Biochemist: A histidine stands out at this site, sharing a helical stretch with two phenylalanines. It belongs to our target, a LIM zinc-binding domain-containing protein from Boreoeutheria.

The target sequence: MNHPPSGEYFGRCGGCGEDVVGDGAGVVALDRVFHVGCFVCSTCRAQLRGQHFYAVERRAYCESCYVATLEKCSTCSQPILDRILRAMGKAYHPGCFTCVVCHRGLDGIPFTVDATSQIHCIEDFHRKFAPRCSVCGGAIMPEPGQEETVRIVALDRSFHIGCYKCEECGLLLSSEGECQGCYPLDGHILCKACSAWRIQELSATVTTDC

The starting 77-residue minibinder: GKKPSPYHMTIYFNLPSKRSGKPLYARVEFDLEKDSFEIEVLEGSDLSEEEREELLEIIYNSALEILEKMKRSYRPQ

Structure prediction before any mutation:
């Protein structure tokens, strides 16, 4: 047996392994005793006596170092203190996991991503990639409350039903009517009459230019 | 996955179990040209067999509905 330490003995330091002797010489933490100077953050070695600290696997950390070990939200870059939403190899706050277009929360909701890895709800992604009308430029989609829509395809282009009109006279064209079909000329969408008139006009112009 | 297009789309499901709160994370790859989709479970090893089966059924039914809506939106006339 070693000689008794001078003053009140508190045990061996959990940091350095030497005896802790004397009033005020030590700190009790993590079911161990430490010298005041040995009770330090495991990362930055800041003294923890009288400070808030965190214990992880029997190691002590100051608040800033503990927060630095936490996963950060890929949206807001802030530490995630509670439940972590994991998607696409990244971590998010559940409240930060939203559609890039409508900002709807997507926690527990199906989602997709575009080529730049931006997160979309299914509806907004579908709208972004829906066929575009060659006349108005708008998406060809079912109206709210409708389950389907009709897309007219002519000359490798898409049209709303109501936009499929002769470019000269405005006659509404149809893929189903015998006399209401498209008679295209030089990439123009024309009715039968306007196409015929333009053909006559072009023939006269070609004859004159020759 | 494939690049985004009206004919090939990837949809992710990250659904918590109502029993445990633990998630099933799955990727569903749609192919409108083949009128099909494939489900790949990415995370969910902590789920019971019953929990996994329940969540996969939800995903499968949702994928069927999504496939039908995509076909209606992209089908030419």
């Amino acid at each position: 047996m070693n000689h008794p330490p001078s003053g009140e003995y508190f045990g061996r330091c959990g940091g350095c392994g030497e005896d802790v002797v004397g009033d005020g010489a030590g700190v009790v933490a993590l079911d161990r005793v430490f010298h005041v100077g040995c009770f330090v953050c495991s990362t930055c070695r800041a003294q923890l006596r009288g400070q808030h600290f965190y214990a992880v696997e029997r190691r002590a950390y100051c608040e800033s170092c503990y927060v630095a070990t936490l996963e950060k939200c890929s949206t807001c870059s802030q530490p995630i203190l509670d439940r972590i939403l994991r998607a696409m190899g990244k971590a998010y706050h559940p409240g930060c996991f939203t559609c890039v277009v409508c900002h709807r929360g997507l926690d527990g909701i199906p989602f997709t991503v575009d080529a730049t890895s931006q997160i979309h709800c299914i509806e907004d992604f579908h709208r972004k990639f829906a066929p575009r009308c060659s006349v108005c430029g708008g998406a060809i989609m079912p109206e709210p409350g409708q389950e389907e829509t009709v897309r007219i395809v002519a000359l490798d282009r898409s049209f709303h039903i109501g936009c499929y009109k002769c470019e000269e006279c405005g006659l509404l064209l149809s893929s189903e009517g015998e006399c209401q079909g498209c008679y295209p000329l030089d990439g123009h969408i024309l009715c039968k009459a306007c196409s015929a008139w333009r053909i006559q006009e072009l023939s006269a112009t070609v004859t004159t230019d020759c | 996955g494939k690049k985004p297009s009206p004919y090939h789309m990837t949809i992710y499901f990250n659904l918590p179990s109502k029993r445990s709160g633990k998630p099933l994370y799955a990727r569903v790859e749609f192919d409108l040209e083949k009128d099909s989709f494939e489900i790949e479970v990415l995370e969910g090893s902590d789920l019971s067999e019953e929990e996994r089966e329940e969540l996969l059924e939800i995903i499968y039914n949702s994928a069927l509905e999504i496939l039908e809506k995509m076909k209606r939106s992209y089908r030419p006339q």

Structural biologist: Every structure and every shift in binding we discuss is computed, not measured.

Biochemist: What does F13Y do, in the binder's first strand?

Structural biologist: It ranks about the same, so the starting design remains our template. Phe13 rests against the target's Pro110. Tyrosine keeps the ring and adds a hydroxyl, but its placement is uncertain.

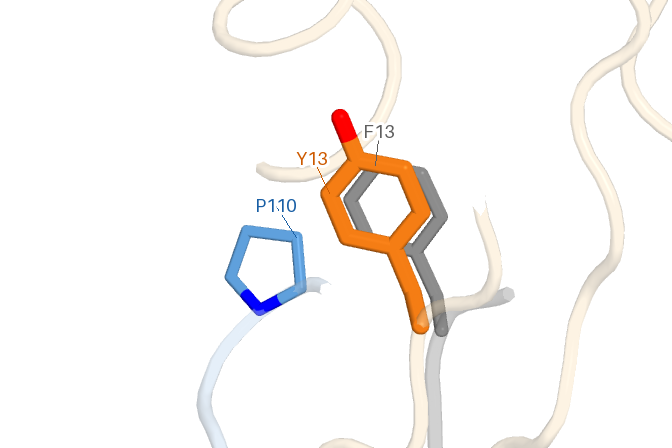
F13Y beside target Pro110, with the old side chain gray, the new one orange and the target blue. Only one of the repeated predictions is pictured each time, with dashes for its possible hydrogen bonds; the description keeps to bonds found in a majority of the models.

Biochemist: And Y25W, in the second strand?

Structural biologist: It ranks worse. Tyr25 lies against the target's Ala87 and hydrogen-bonds to its Met88 backbone. Tryptophan is bulkier and lacks the hydroxyl; either could matter, though the mutant has no reliable pose.

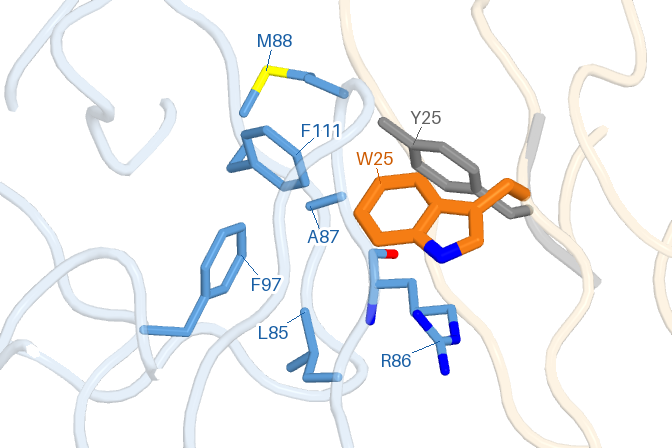
Y25W near target Ala87, Met88 and Phe97.

Biochemist: What about T10N+Y12I+N14Y+Q77W?

Structural biologist: The predicted effect is negative. The template's Thr10, Tyr12, Asn14 and terminal Gln77 hydrogen-bond to target Thr112, Phe111, Arg86 and Arg151, respectively. With all four replaced and the pose uncertain, no single change can be blamed.

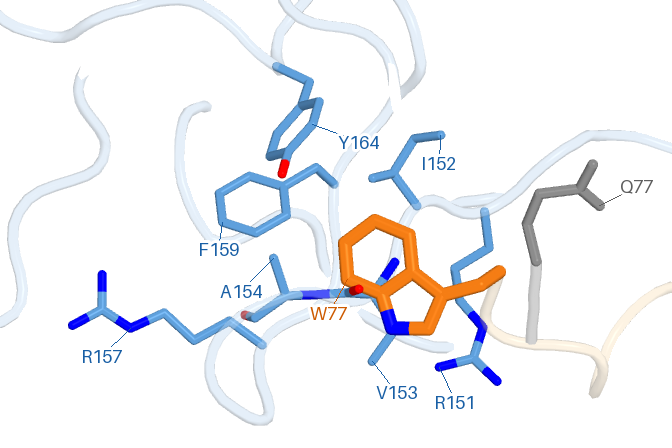
Q77W laid onto the earlier pose, near target Arg151, Val153 and Phe159.

Biochemist: How does Y12R+M70E fare?

Structural biologist: Worse, with no dependable pose. Tyr12 nestles against target Met88 and Phe111, while Met70, in the binder's helix, only grazes target His126. A charge may suit that nonpolar patch at position 12 poorly, but neither change is isolated.

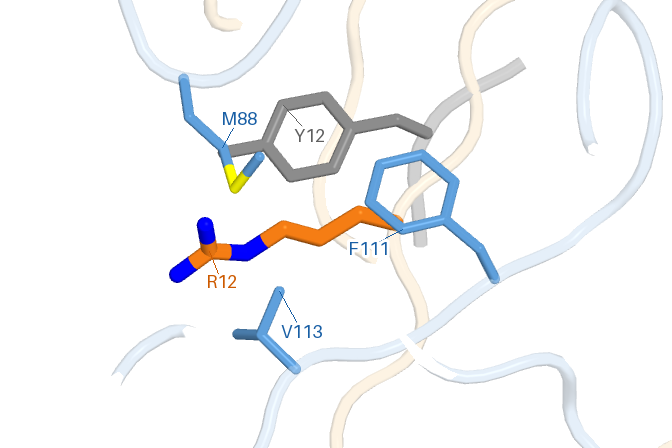
Y12R among target Met88, Phe111 and Val113.

Biochemist: And P4L, in the opening loop?

Structural biologist: The ranking is essentially unchanged. Pro4 contacts target Asp114, Ala115, Phe125 and Phe129, whereas leucine finds no lasting partner. The binder's Tyr74 and Gln77 also lose their backbone bonds to target Arg151. The contacts don't explain the tie, and we keep proline.

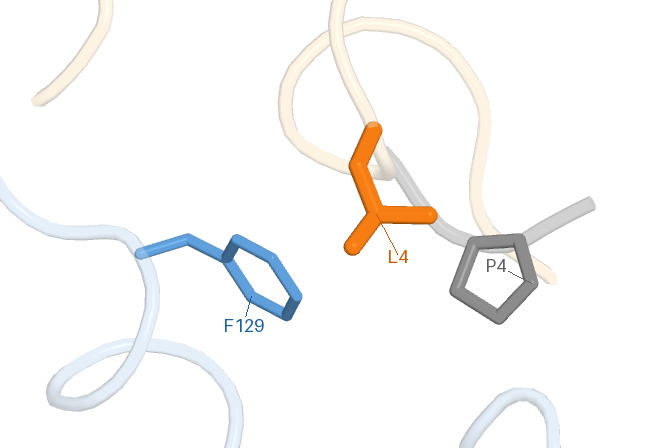
P4L near target Phe129, with the old binder laid onto the new pose.

Biochemist: What comes of M9Y+Y12S+F13V+S73W?

Structural biologist: This mutant ranks worse. It replaces Met9, which meets target Phe125, strips two rings from the first strand, and adds bulk where Ser73 skims target Pro131, Ile140 and Pro142. Lost packing or crowding could be responsible; the pose is unresolved.

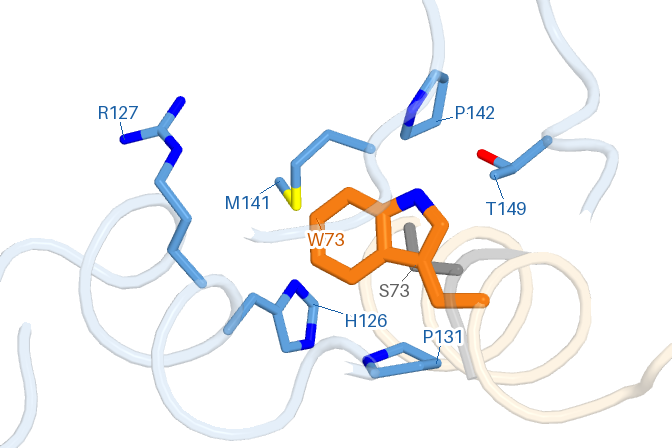
S73W near target His126, Pro131 and Pro142.

Biochemist: And Y74R, at the end of the helix?

Structural biologist: Its predicted effect is negative. Tyr74 sits against target His126, Phe129, Ala130 and Pro131, hydrogen-bonding to the histidine's backbone. Arginine cannot be placed reliably, but a flexible, charged chain probably substitutes poorly for that ring.

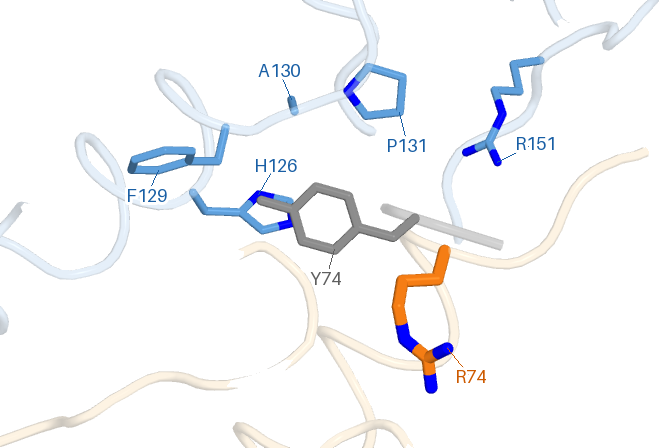
Y74R among target His126, Phe129, Pro131 and Arg151.

Biochemist: What about P4V+Y25W?

Structural biologist: It ranks worse, without a trustworthy pose. Y25W already does so alone, perhaps by losing the bond to target Met88, so we learn little about valine.

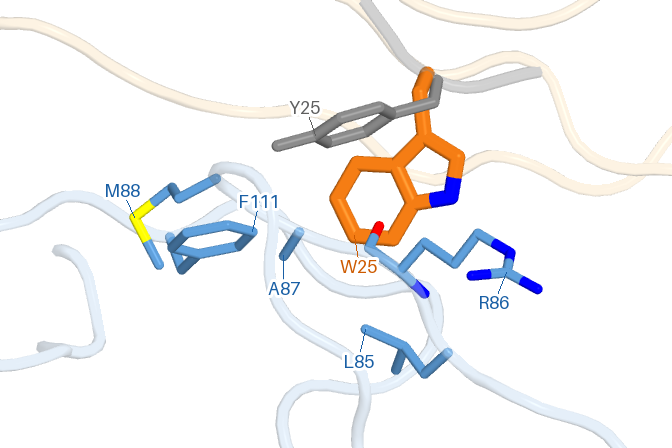
Y25W beside target Ala87, Met88 and Phe111.

Biochemist: And I66Q, in the helix?

Structural biologist: It ranks better and becomes the template. Ile66 has no consistent target contact, while glutamine brushes target Ile122 and His126. The binder's Met9 also gains packing against target Thr112 and Ile122. A polar residue may suit the histidine's surroundings and help the strand settle.

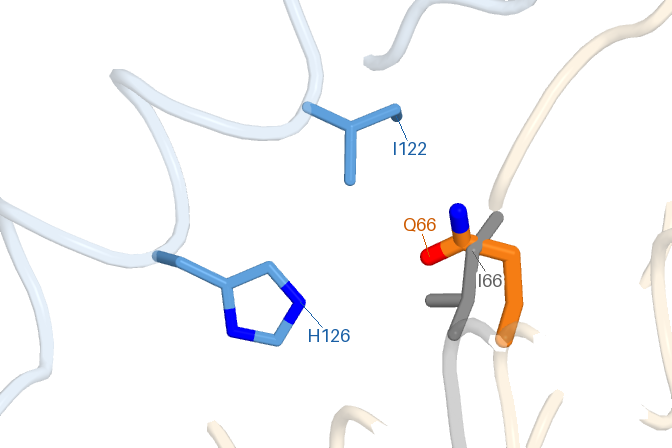
I66Q near target Ile122 and His126.

Biochemist: How about L15I+Q66I?

Structural biologist: That ranks worse. Leu15's light touch on target Gly108 disappears, as do Gln66's contacts and Met9's packing against target Ile122. This fits glutamine being preferred to isoleucine at 66, though L15I may contribute.

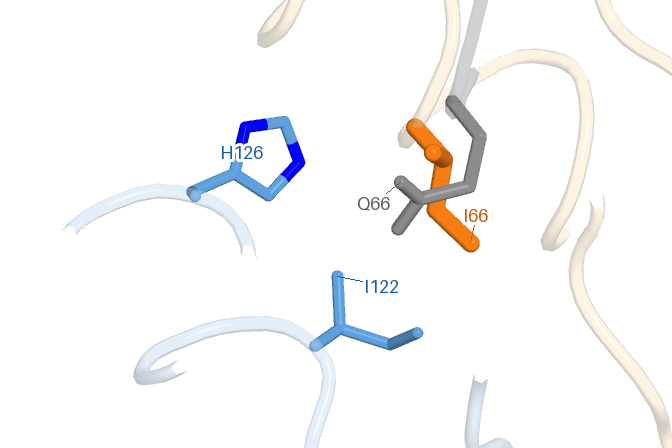
Q66I near target Ile122 and His126.

Biochemist: What does Y12Q do?

Structural biologist: It ranks far worse. Tyr12 pairs backbone to backbone with target Phe111 and leans on that residue and Met88. Glutamine could make the same backbone bond, so I suspect the missing ring, although the pose is uncertain. The mutants carrying isoleucine, arginine or serine here agree with that reading.

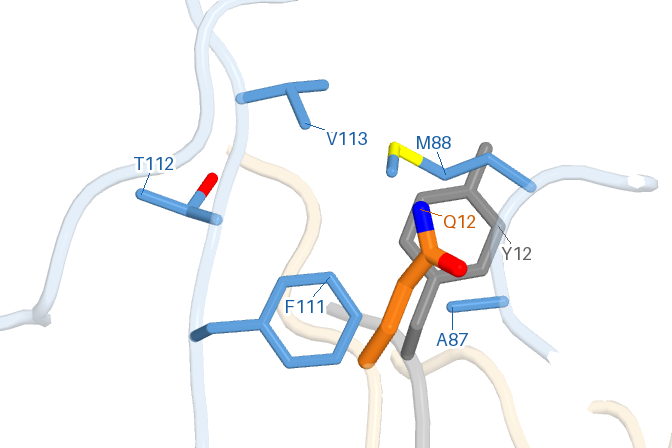
Y12Q among target Met88, Phe111 and Val113.

Biochemist: And N14L, along the same strand?

Structural biologist: The predicted effect is negative. Asn14 hydrogen-bonds to the target's Arg86 backbone, which leucine's side chain cannot do. That is the likely cost, though there is no firm pose to confirm it.

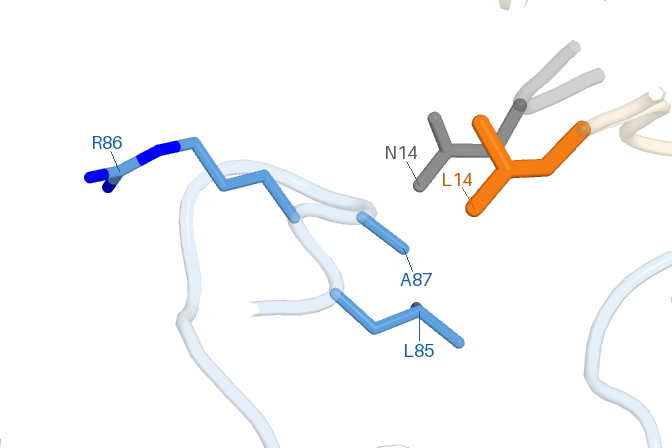
N14L beside target Leu85, Arg86 and Ala87.

Biochemist: What about Q66H+R72M, both in the helix?

Structural biologist: The pair ranks better and is carried forward. Arg72 only grazes target Glu147 in the template; methionine lies along target Pro142, Gln146, Glu147 and Glu148, with a backbone bond to Val150. His66 just brushes target Ile122. Fuller contact with that loop may help, but the two changes can't be separated.

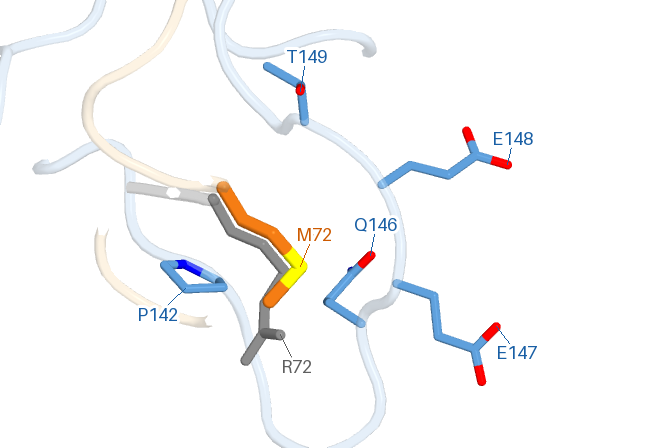
R72M near target Pro142, Gln146 and Glu147, with the old binder laid onto the new pose.

Biochemist: And K69Y, between them?

Structural biologist: The predicted effect is positive, giving a new template. Lysine hardly reaches target Pro142, whereas tyrosine presses against both it and His126, plausibly offering a broad face to both rings. The binder's His66 gains a hydrogen bond to target His126, and Pro4 picks up contact with target Asp114.

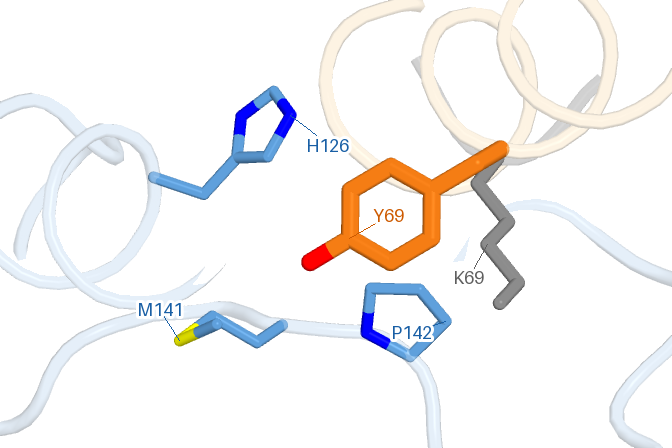
K69Y among target His126, Met141 and Pro142.

Biochemist: How does I11V+F13Y+M72R+S73L fare?

Structural biologist: It ranks better, and all four changes stay. Val11 and Tyr13 preserve contacts with target Ile122 and Pro110. Arg72 keeps methionine's contact with target Pro142 and hydrogen-bonds to the backbones of Glu143 and Gln146. Where Ser73 meets only Pro142, leucine also reaches target His126, Ala130 and Met141. The binder's Tyr69 adds a bond to Pro142's backbone and contact with target Pro144. Leucine may fill a largely nonpolar gap, but its share is unknown.

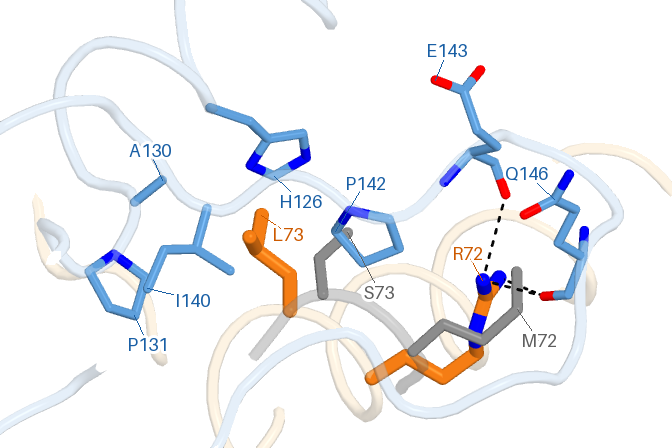
M72R+S73L near target His126, Ala130, Pro142, Glu143 and Gln146.

Biochemist: And T10F, in the first strand?

Structural biologist: The predicted effect is neutral, so threonine stays. Either residue bonds to target Thr112 through backbone, which may explain the tolerance. Elsewhere, Arg72 gains a bond to the target's Glu148 backbone, while Met9 loses contact with target Ile122.

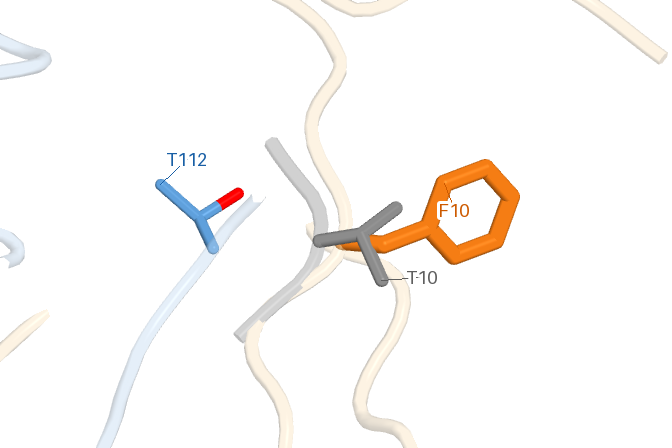
T10F beside target Thr112.

Biochemist: Which design ranks best overall?

Structural biologist: The one carrying I11V+F13Y+I66H+K69Y+S73L. It ranks far better than the start, and its interface is confidently predicted.

Its sequence: GKKPSPYHMTVYYNLPSKRSGKPLYARVEFDLEKDSFEIEVLEGSDLSEEEREELLEIIYNSALEHLEYMKRLYRPQ

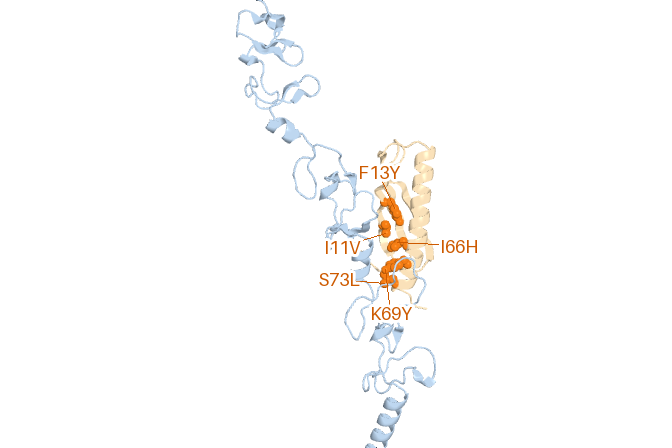
The whole final complex, with the target pale blue, the binder pale orange and side chains differing from the start as orange spheres.

Biochemist: So what does this target want from a binder?

Structural biologist: The predictions favor a strand bonded through its backbone to target Phe111 and Thr112, with aromatic Tyr12 and nonpolar side chains at 9 and 11 facing target Ile122. Binder Asn14 and Tyr25 supply hydrogen bonds to the target's backbone, while position 13 accepts phenylalanine or tyrosine.

On the binder's helix, they favor surrounding target His126 and Pro142: a polar residue at 66, tyrosines at 69 and 74 and, supported only in combination, Arg72 and Leu73. They argue against removing the ring at 12, and against leucine at 14, tryptophan at 25, isoleucine at 66 or arginine at 74.